Variants of a minibinder against a Pseudomonas TetR/AcrR family regulator

The target was a TetR/AcrR family transcriptional regulator from Pseudomonas.

Target sequence: MRKQPKQHRANLMIALLLEATALEIADRGLDRLTTNHVAQRAGVSIGSLYQYFANKEMLVDALLMQKAERLMGVVHERLHPLLGGDIATVTRAVLLGIFEQVAGDPTQRELLRHWQRLNAAPVFQTLERQMTELCRQYLMRHVDEYRIENLPALLFVLINAVQYTTARYLGEERSLLGRDEVIEALVRMVEALCQPTAQQAAKRGG

Starting binder sequence: SLKDLTEEEKKQIAEAEAIIEKLDAEIMKLLNQVLANPDKGGTPEYKRKEKKLMELDEIRKAIYAFIARIKN

This is the structural model for those sequences.
Amino acid sequence: MRKQPKQHRANLMIALLLEATALEIADRGLDRLTTNHVAQRAGVSIGSLYQYFANKEMLVDALLMQKAERLMGVVHERLHPLLGGDIATVTRAVLLGIFEQVAGDPTQRELLRHWQRLNAAPVFQTLERQMTELCRQYLMRHVDEYRIENLPALLFVLINAVQYTTARYLGEERSLLGRDEVIEALVRMVEALCQPTAQQAAKRGG
Amino acid sequence: SLKDLTEEEKKQIAEAEAIIEKLDAEIMKLLNQVLANPDKGGTPEYKRKEKKLMELDEIRKAIYAFIARIKN
Repeated sequence: MRKQPKQHRANLMIALLLEATALEIADRGLDRLTTNHVAQRAGVSIGSLYQYFANKEMLVDALLMQKAERLMGVVHERLHPLLGGDIATVTRAVLLGIFEQVAGDPTQRELLRHWQRLNAAPVFQTLERQMTELCRQYLMRHVDEYRIENLPALLFVLINAVQYTTARYLGEERSLLGRDEVIEALVRMVEALCQPTAQQAAKRGG
Repeated sequence: SLKDLTEEEKKQIAEAEAIIEKLDAEIMKLLNQVLANPDKGGTPEYKRKEKKLMELDEIRKAIYAFIARIKN
């Protein structure tokens, strides 16, 4: 079944509504978000909004997924030029990219402040799936460099631990820990679980 | 860019994605075996698994390219 100009208009309307939702959250916070304010900011009728999103929770759910997709774009951008590097270098670069992307987005910070009461499970499942694929691509390029006893278990534990830790840290308004302290601790955790082979350890000068 | 997809194109993409899922499961299984046993590097068995991993990855890339052409 082929969609005509109607599908293109639908995609543009969704983008407009999500941008308006993000701006309302940045300006007024999540607790004060209403569909009427979103429609007003987007310059569309409330009836038009309801053709796409039944309630504000659906707007927020879609916005969360959009932010996750953008974040994965940053991860891909940071990883691509470093695929030949050691796991510490790659992990550090990816984490720094995530931290910088979220720190520069007041909407994403507000969403993370409240993530435990949002419908975040589908977003985390999507991120976990995509991160698993990226980890697999990296490890395939480096099969002779690391010893891993149980790869599926390691990826499950690592990705979920990193994901939860970064989400919690980035959602806090004030932390006693600095960004770089958290990133380096996560890098050390990844290194400890992905022990280099003797050949690779000699090459790293380690 | 977004292209309106025919029902046949949607079916082709769904079938290709199902193949990728099976490939990813096999790639993960082989990668797990190889990464758990780096001390066997250089043995014929290890080399066969490495070669198979690369072959599966090339097939995976080709299927993604096919999907991309449909969506073009």

All structures and binding effects were computed rather than measured, and could be mistaken.

1. The first candidate carried D4Q, and its predicted effect was neutral relative to the starting design, which remained the baseline. In the binder's N-terminal loop, D4 had hydrogen-bonded to the backbone of target Q4, whereas the new glutamine rested against target Q7. One peripheral contact apparently replaced another of similar value.

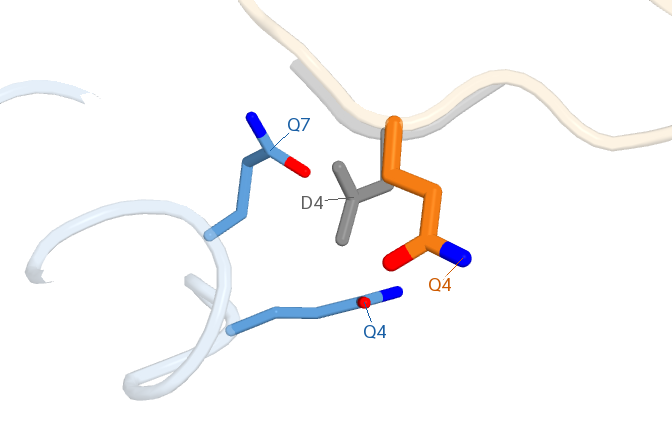
D4Q near target Q4 and Q7, with the old binder laid onto the new pose (old side chain gray, new one orange, target residues blue). Here and below, any dashes link polar atoms that lie close in one sampled model; the text follows the consensus of the predictions, so the two can differ.

2. Swapping L2A and E50Q together was expected to leave binding about unchanged, and neither was kept. Alanine gave up the loop contact between binder L2 and target N11, while Q50 in helix 2 lay against target V143 as the glutamate had. Elsewhere, the salt bridge to target R136 passed from binder D24 to D57, so the arginine still had an acidic partner.

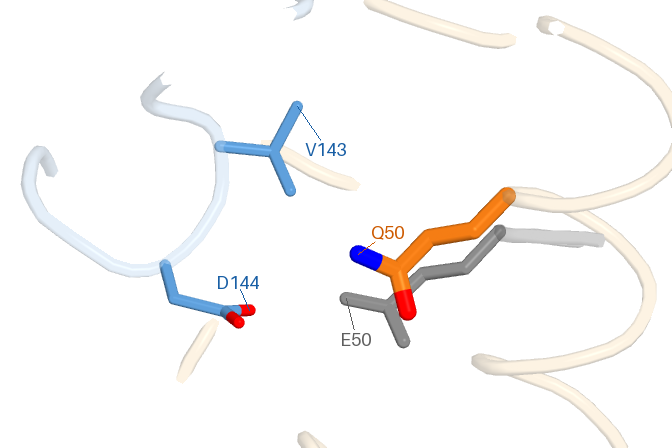
E50Q beside target V143 and D144.

3. Against the baseline, L35W likely lost heavily on binding and was dropped. L35, in binder helix 1, had nestled among target L139, V143, I148 and L151 and shared a backbone hydrogen bond with I148. With tryptophan, the binder could not be placed reliably. The indole ring was probably too bulky for this hydrophobic site.

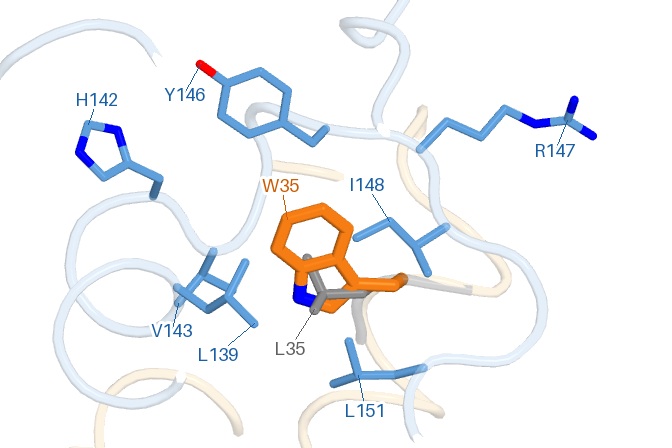
L35W among target L139, V143, I148 and L151.

4. The modeled complex suggested that G41Q tightened binding, and this candidate became the baseline. The glycine, in the loop between the binder's helices, had made no lasting contact. Glutamine reached target D144, lying against it and hydrogen-bonding to its backbone, which plausibly gave the loop an extra anchor.

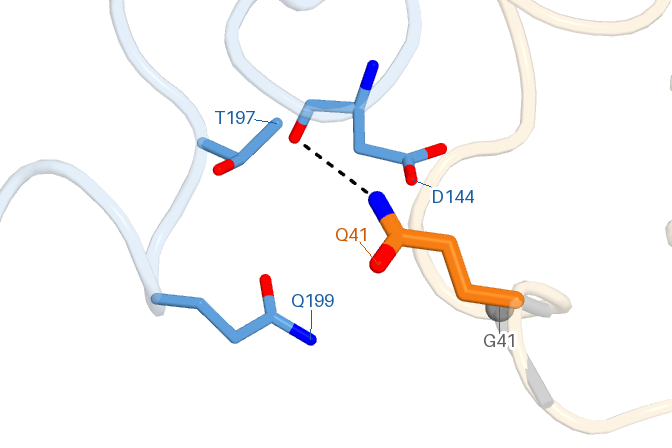
G41Q with target D144, T197 and Q199.

5. For D24E with A36I, the predicted effect was strongly unfavorable, and the pair was discarded. In binder helix 1, D24 had formed a salt bridge with target R136, while A36 had touched target E149 and used its backbone to hydrogen-bond with R147 and I148. The candidate had no dependable pose. A branched isoleucine may have crowded that close backbone approach, but the longer acid at position 24 could also have contributed.

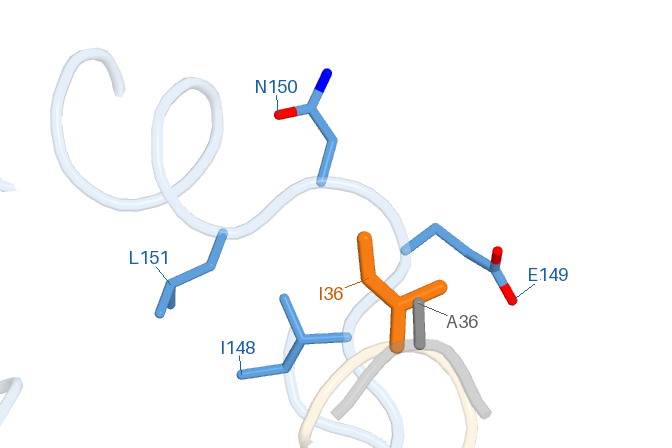
A36I near target I148, E149, N150 and L151, with the variant laid onto the earlier pose.

6. The helix 1 swaps L31I and L35V were expected to weaken binding sharply and were not kept. Binder L31 had contacted target R136, L139, M140, V143 and L151, sharing much of that surface with L35. No trustworthy arrangement emerged for the candidate. Both replacements were hydrophobic, so the cause may have been shape or the lower helix propensity of beta-branched residues, though neither swap was tested alone.

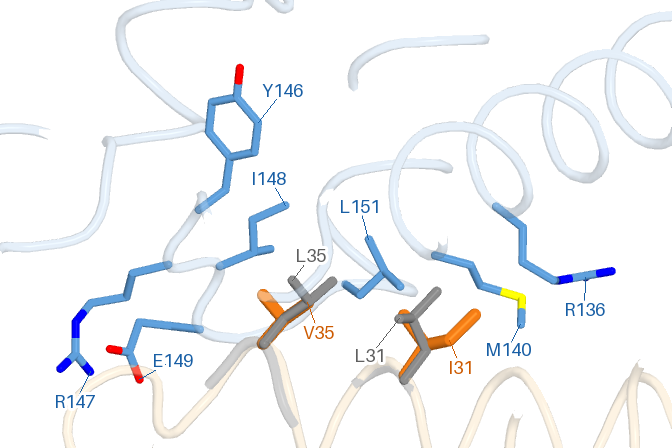
L31I and L35V near target R136, M140, I148 and L151, with the variant laid onto the earlier pose.

7. P38R likely lost to the baseline on binding and was set aside. The binder's loop proline had rested on target R147 and T197. Arginine kept those contacts, added target D144 and Y146, and hydrogen-bonded to the D144 backbone. Meanwhile, binder M28 left target P152, and the target R136 salt bridge again moved from binder D24 to D57. Proline's rigidity may have been worth more than the added contacts.

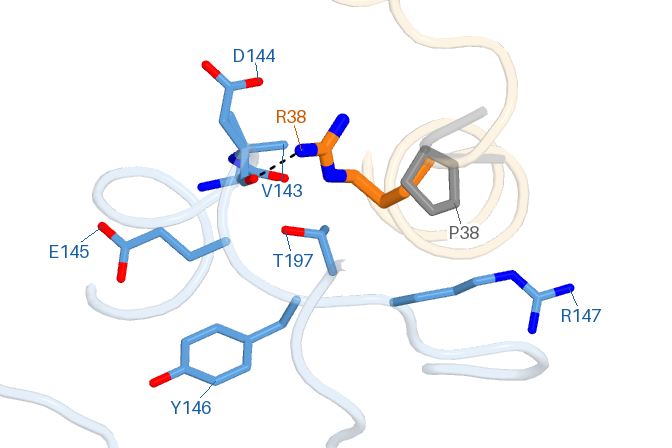
P38R with target D144, Y146, R147 and T197.

8. Modeling suggested that D57S greatly loosened binding, so the baseline stood. D57, in binder helix 2, had lain against target M140, and with serine the binder's placement became uncertain. Serine may have been too short to cover M140. It also lacked the charge that had paired with target R136 in candidates 2 and 7, although the baseline contact alone did not explain so large a loss.

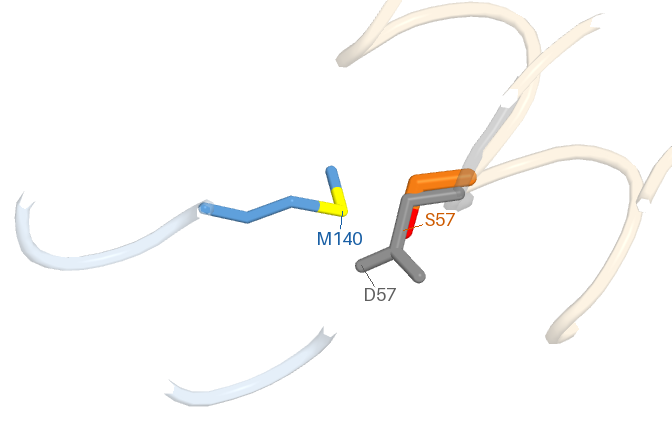
D57S beside target M140, with the variant laid onto the earlier pose.

9. L53M with M54F had a favorable predicted effect, and both swaps joined G41Q in the baseline. These helix 2 positions contacted target M140 both before and after the change. A flexible methionine and an aromatic ring may have fitted more closely around that sulfur-containing side chain, but the gain could not be assigned to either swap.

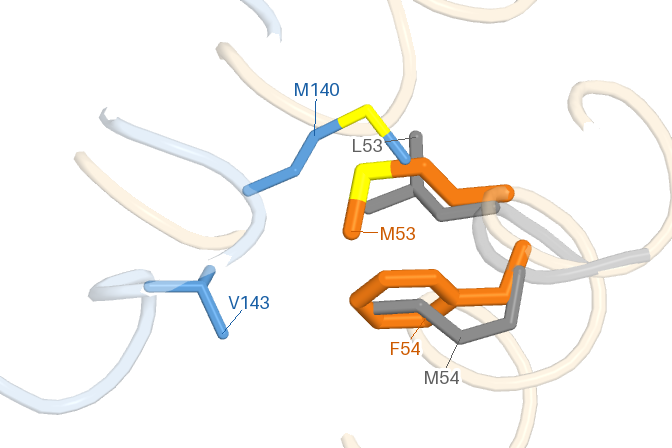
L53M and M54F with target M140 and V143.

10. L35E was expected to leave binding roughly unchanged and was not adopted. The binder took a different pose, in which E35 touched and hydrogen-bonded to target Y52, away from the leucine's site among target L139, V143, I148 and L151. The tie therefore compared different binding arrangements and gave no evidence that the hydrophobic site accepted a charge.

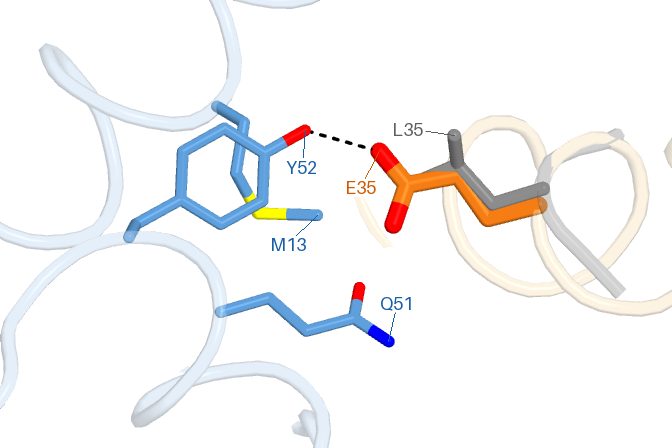
L35E near target M13, Q51 and Y52, with the old binder laid onto the new pose.

11. Against the baseline, A36L with D39P likely lost on binding by a wide margin, and both were dropped. At the end of binder helix 1, L36 kept the backbone bond to target I148 and the contact with E149. In the loop, P39 lost the aspartate's faint contact with target R147. Binder Q41 and Y46 both lost hydrogen bonds to target D144, and Y46 gained a contact with target V143 as binder L31 lost one. Either swap may have distorted the region between the helices.

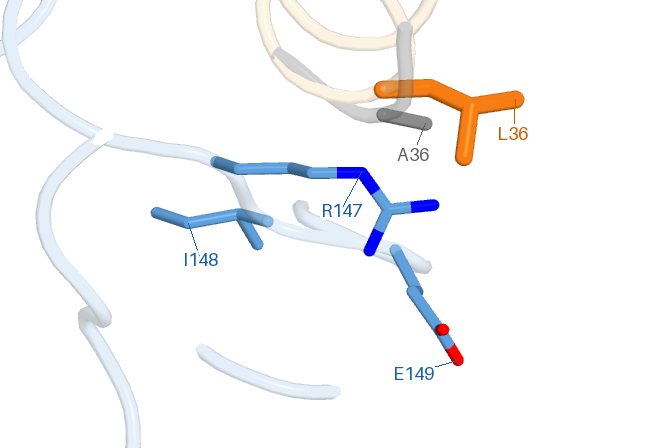
A36L beside target R147, I148 and E149.

12. The modeled complex indicated that P38D with M53V loosened binding, and the baseline was retained. In the binder loop, D38 preserved the contacts with target R147 and T197 and added a salt bridge to R147. V53 in helix 2 still reached target M140, but binder L31 slipped off target L139 and V143. Losing the proline would fit the result of candidate 7, although the smaller valine could equally have been responsible.

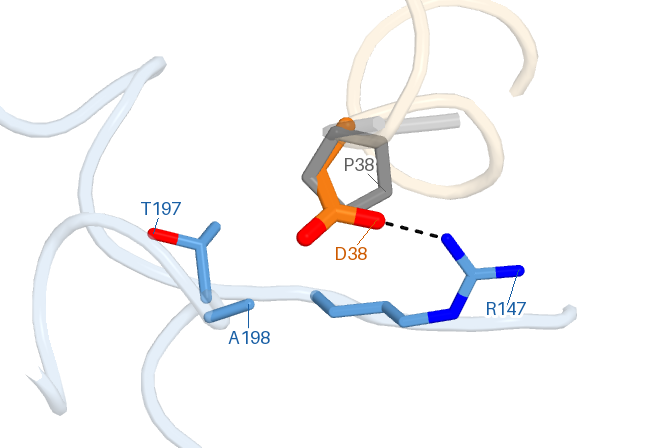
P38D with target R147, T197 and A198.

13. The predicted effect of N72S was neutral, and the swap was not carried forward. The binder's C-terminal asparagine had no persistent partner, and serine only grazed target K3. This end of the chain appeared to contribute little.

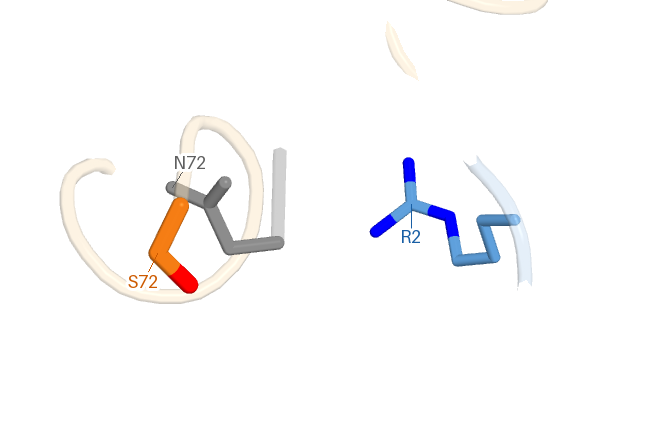
N72S near target R2.

14. E50K was expected to strengthen binding and entered the baseline. In binder helix 2, E50 had contacted target V143 while holding its negative charge close to target D144. Lysine kept the V143 contact and formed a salt bridge with D144, and binder R60 gained a contact with target R136. Repulsion had probably become attraction. Uncharged glutamine had shown no benefit in candidate 2, albeit alongside another swap on an earlier baseline, which suggested that the positive charge mattered.

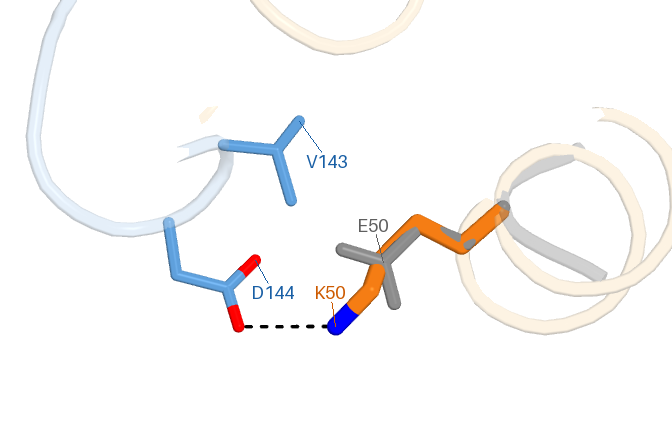
E50K beside target V143 and D144.

15. L2N with A36S likely tied with the baseline on binding, and neither was kept. The backbone of binder L2 had hydrogen-bonded to target N11, whereas asparagine merely brushed target Q7 and N11. Binder S36 retained the backbone bond to target I148 and the contact with E149 but lost the bond to R147, and binder R60 no longer leaned on target R136. Serine was presumably small enough to stand in for alanine.

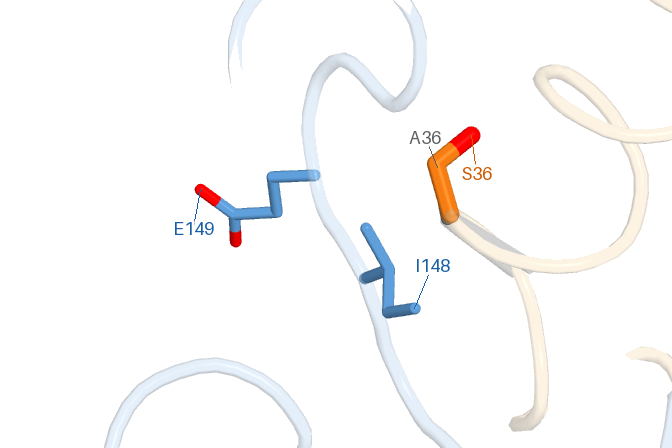
A36S with target I148 and E149.

16. Modeling suggested that K11R with K71R did not appreciably change binding, and the baseline stayed. Binder positions 11 in helix 1 and 71 in helix 2 made no sustained target contact with either side chain, and both swaps conserved charge.

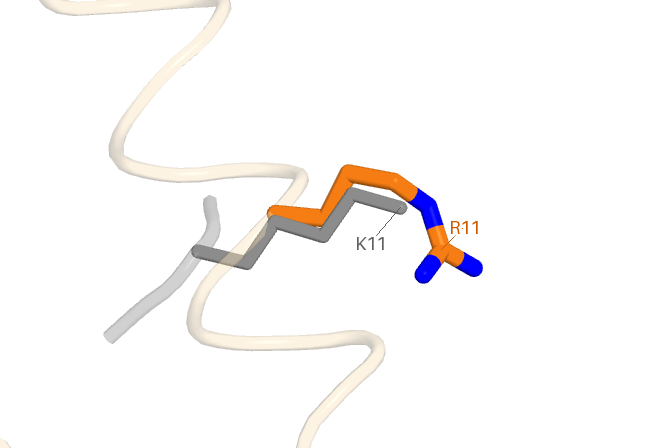
K11R, with no target residue close enough to be drawn.

The best design overall was candidate 14, which carried G41Q, E50K, L53M and M54F. It was predicted to bind far better than the starting design, and its interface was modeled with confidence.

Final binder sequence: SLKDLTEEEKKQIAEAEAIIEKLDAEIMKLLNQVLANPDKQGTPEYKRKKKKMFELDEIRKAIYAFIARIKN

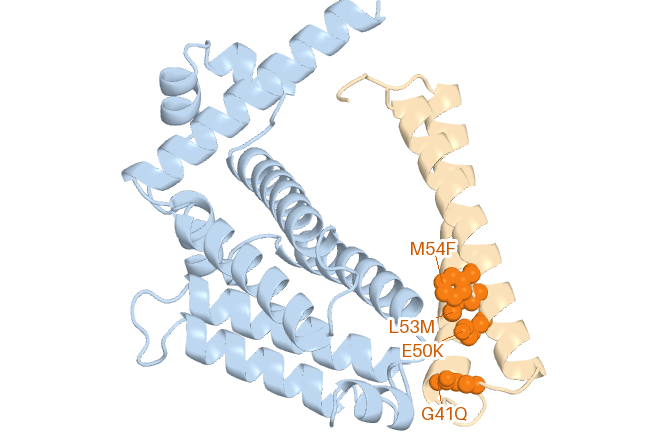
The final complex, with the target pale blue, the binder pale orange and the side chains changed by G41Q, E50K, L53M and M54F as orange spheres.

The predictions favored a hydrophobic center, with binder L31 and L35 on the surface formed by target L139, V143, I148 and L151, supported by binder I27, M28 and V34. Target M140 was best served by binder M53 and F54 together, with D57 retained. Binder N32 and a small residue at position 36 supplied hydrogen bonds to the target backbone at L151 and I148. At the rim, the models preferred glutamine at binder position 41 and lysine at 50, which joined Y46 in engaging target D144, and proline at binder position 38. Binder D39, D57 and R60 paired with the opposite charges of target R147, R136 and E133, respectively.

The predictions disfavored tryptophan at binder position 35, the beta-branched pair at 31 and 35, serine at 57 and both candidates that replaced P38, even though those gained contacts. Large side chains at 36 were also suspect, although they appeared only in paired swaps. Changes near the binder's termini or away from the interface made little predicted difference.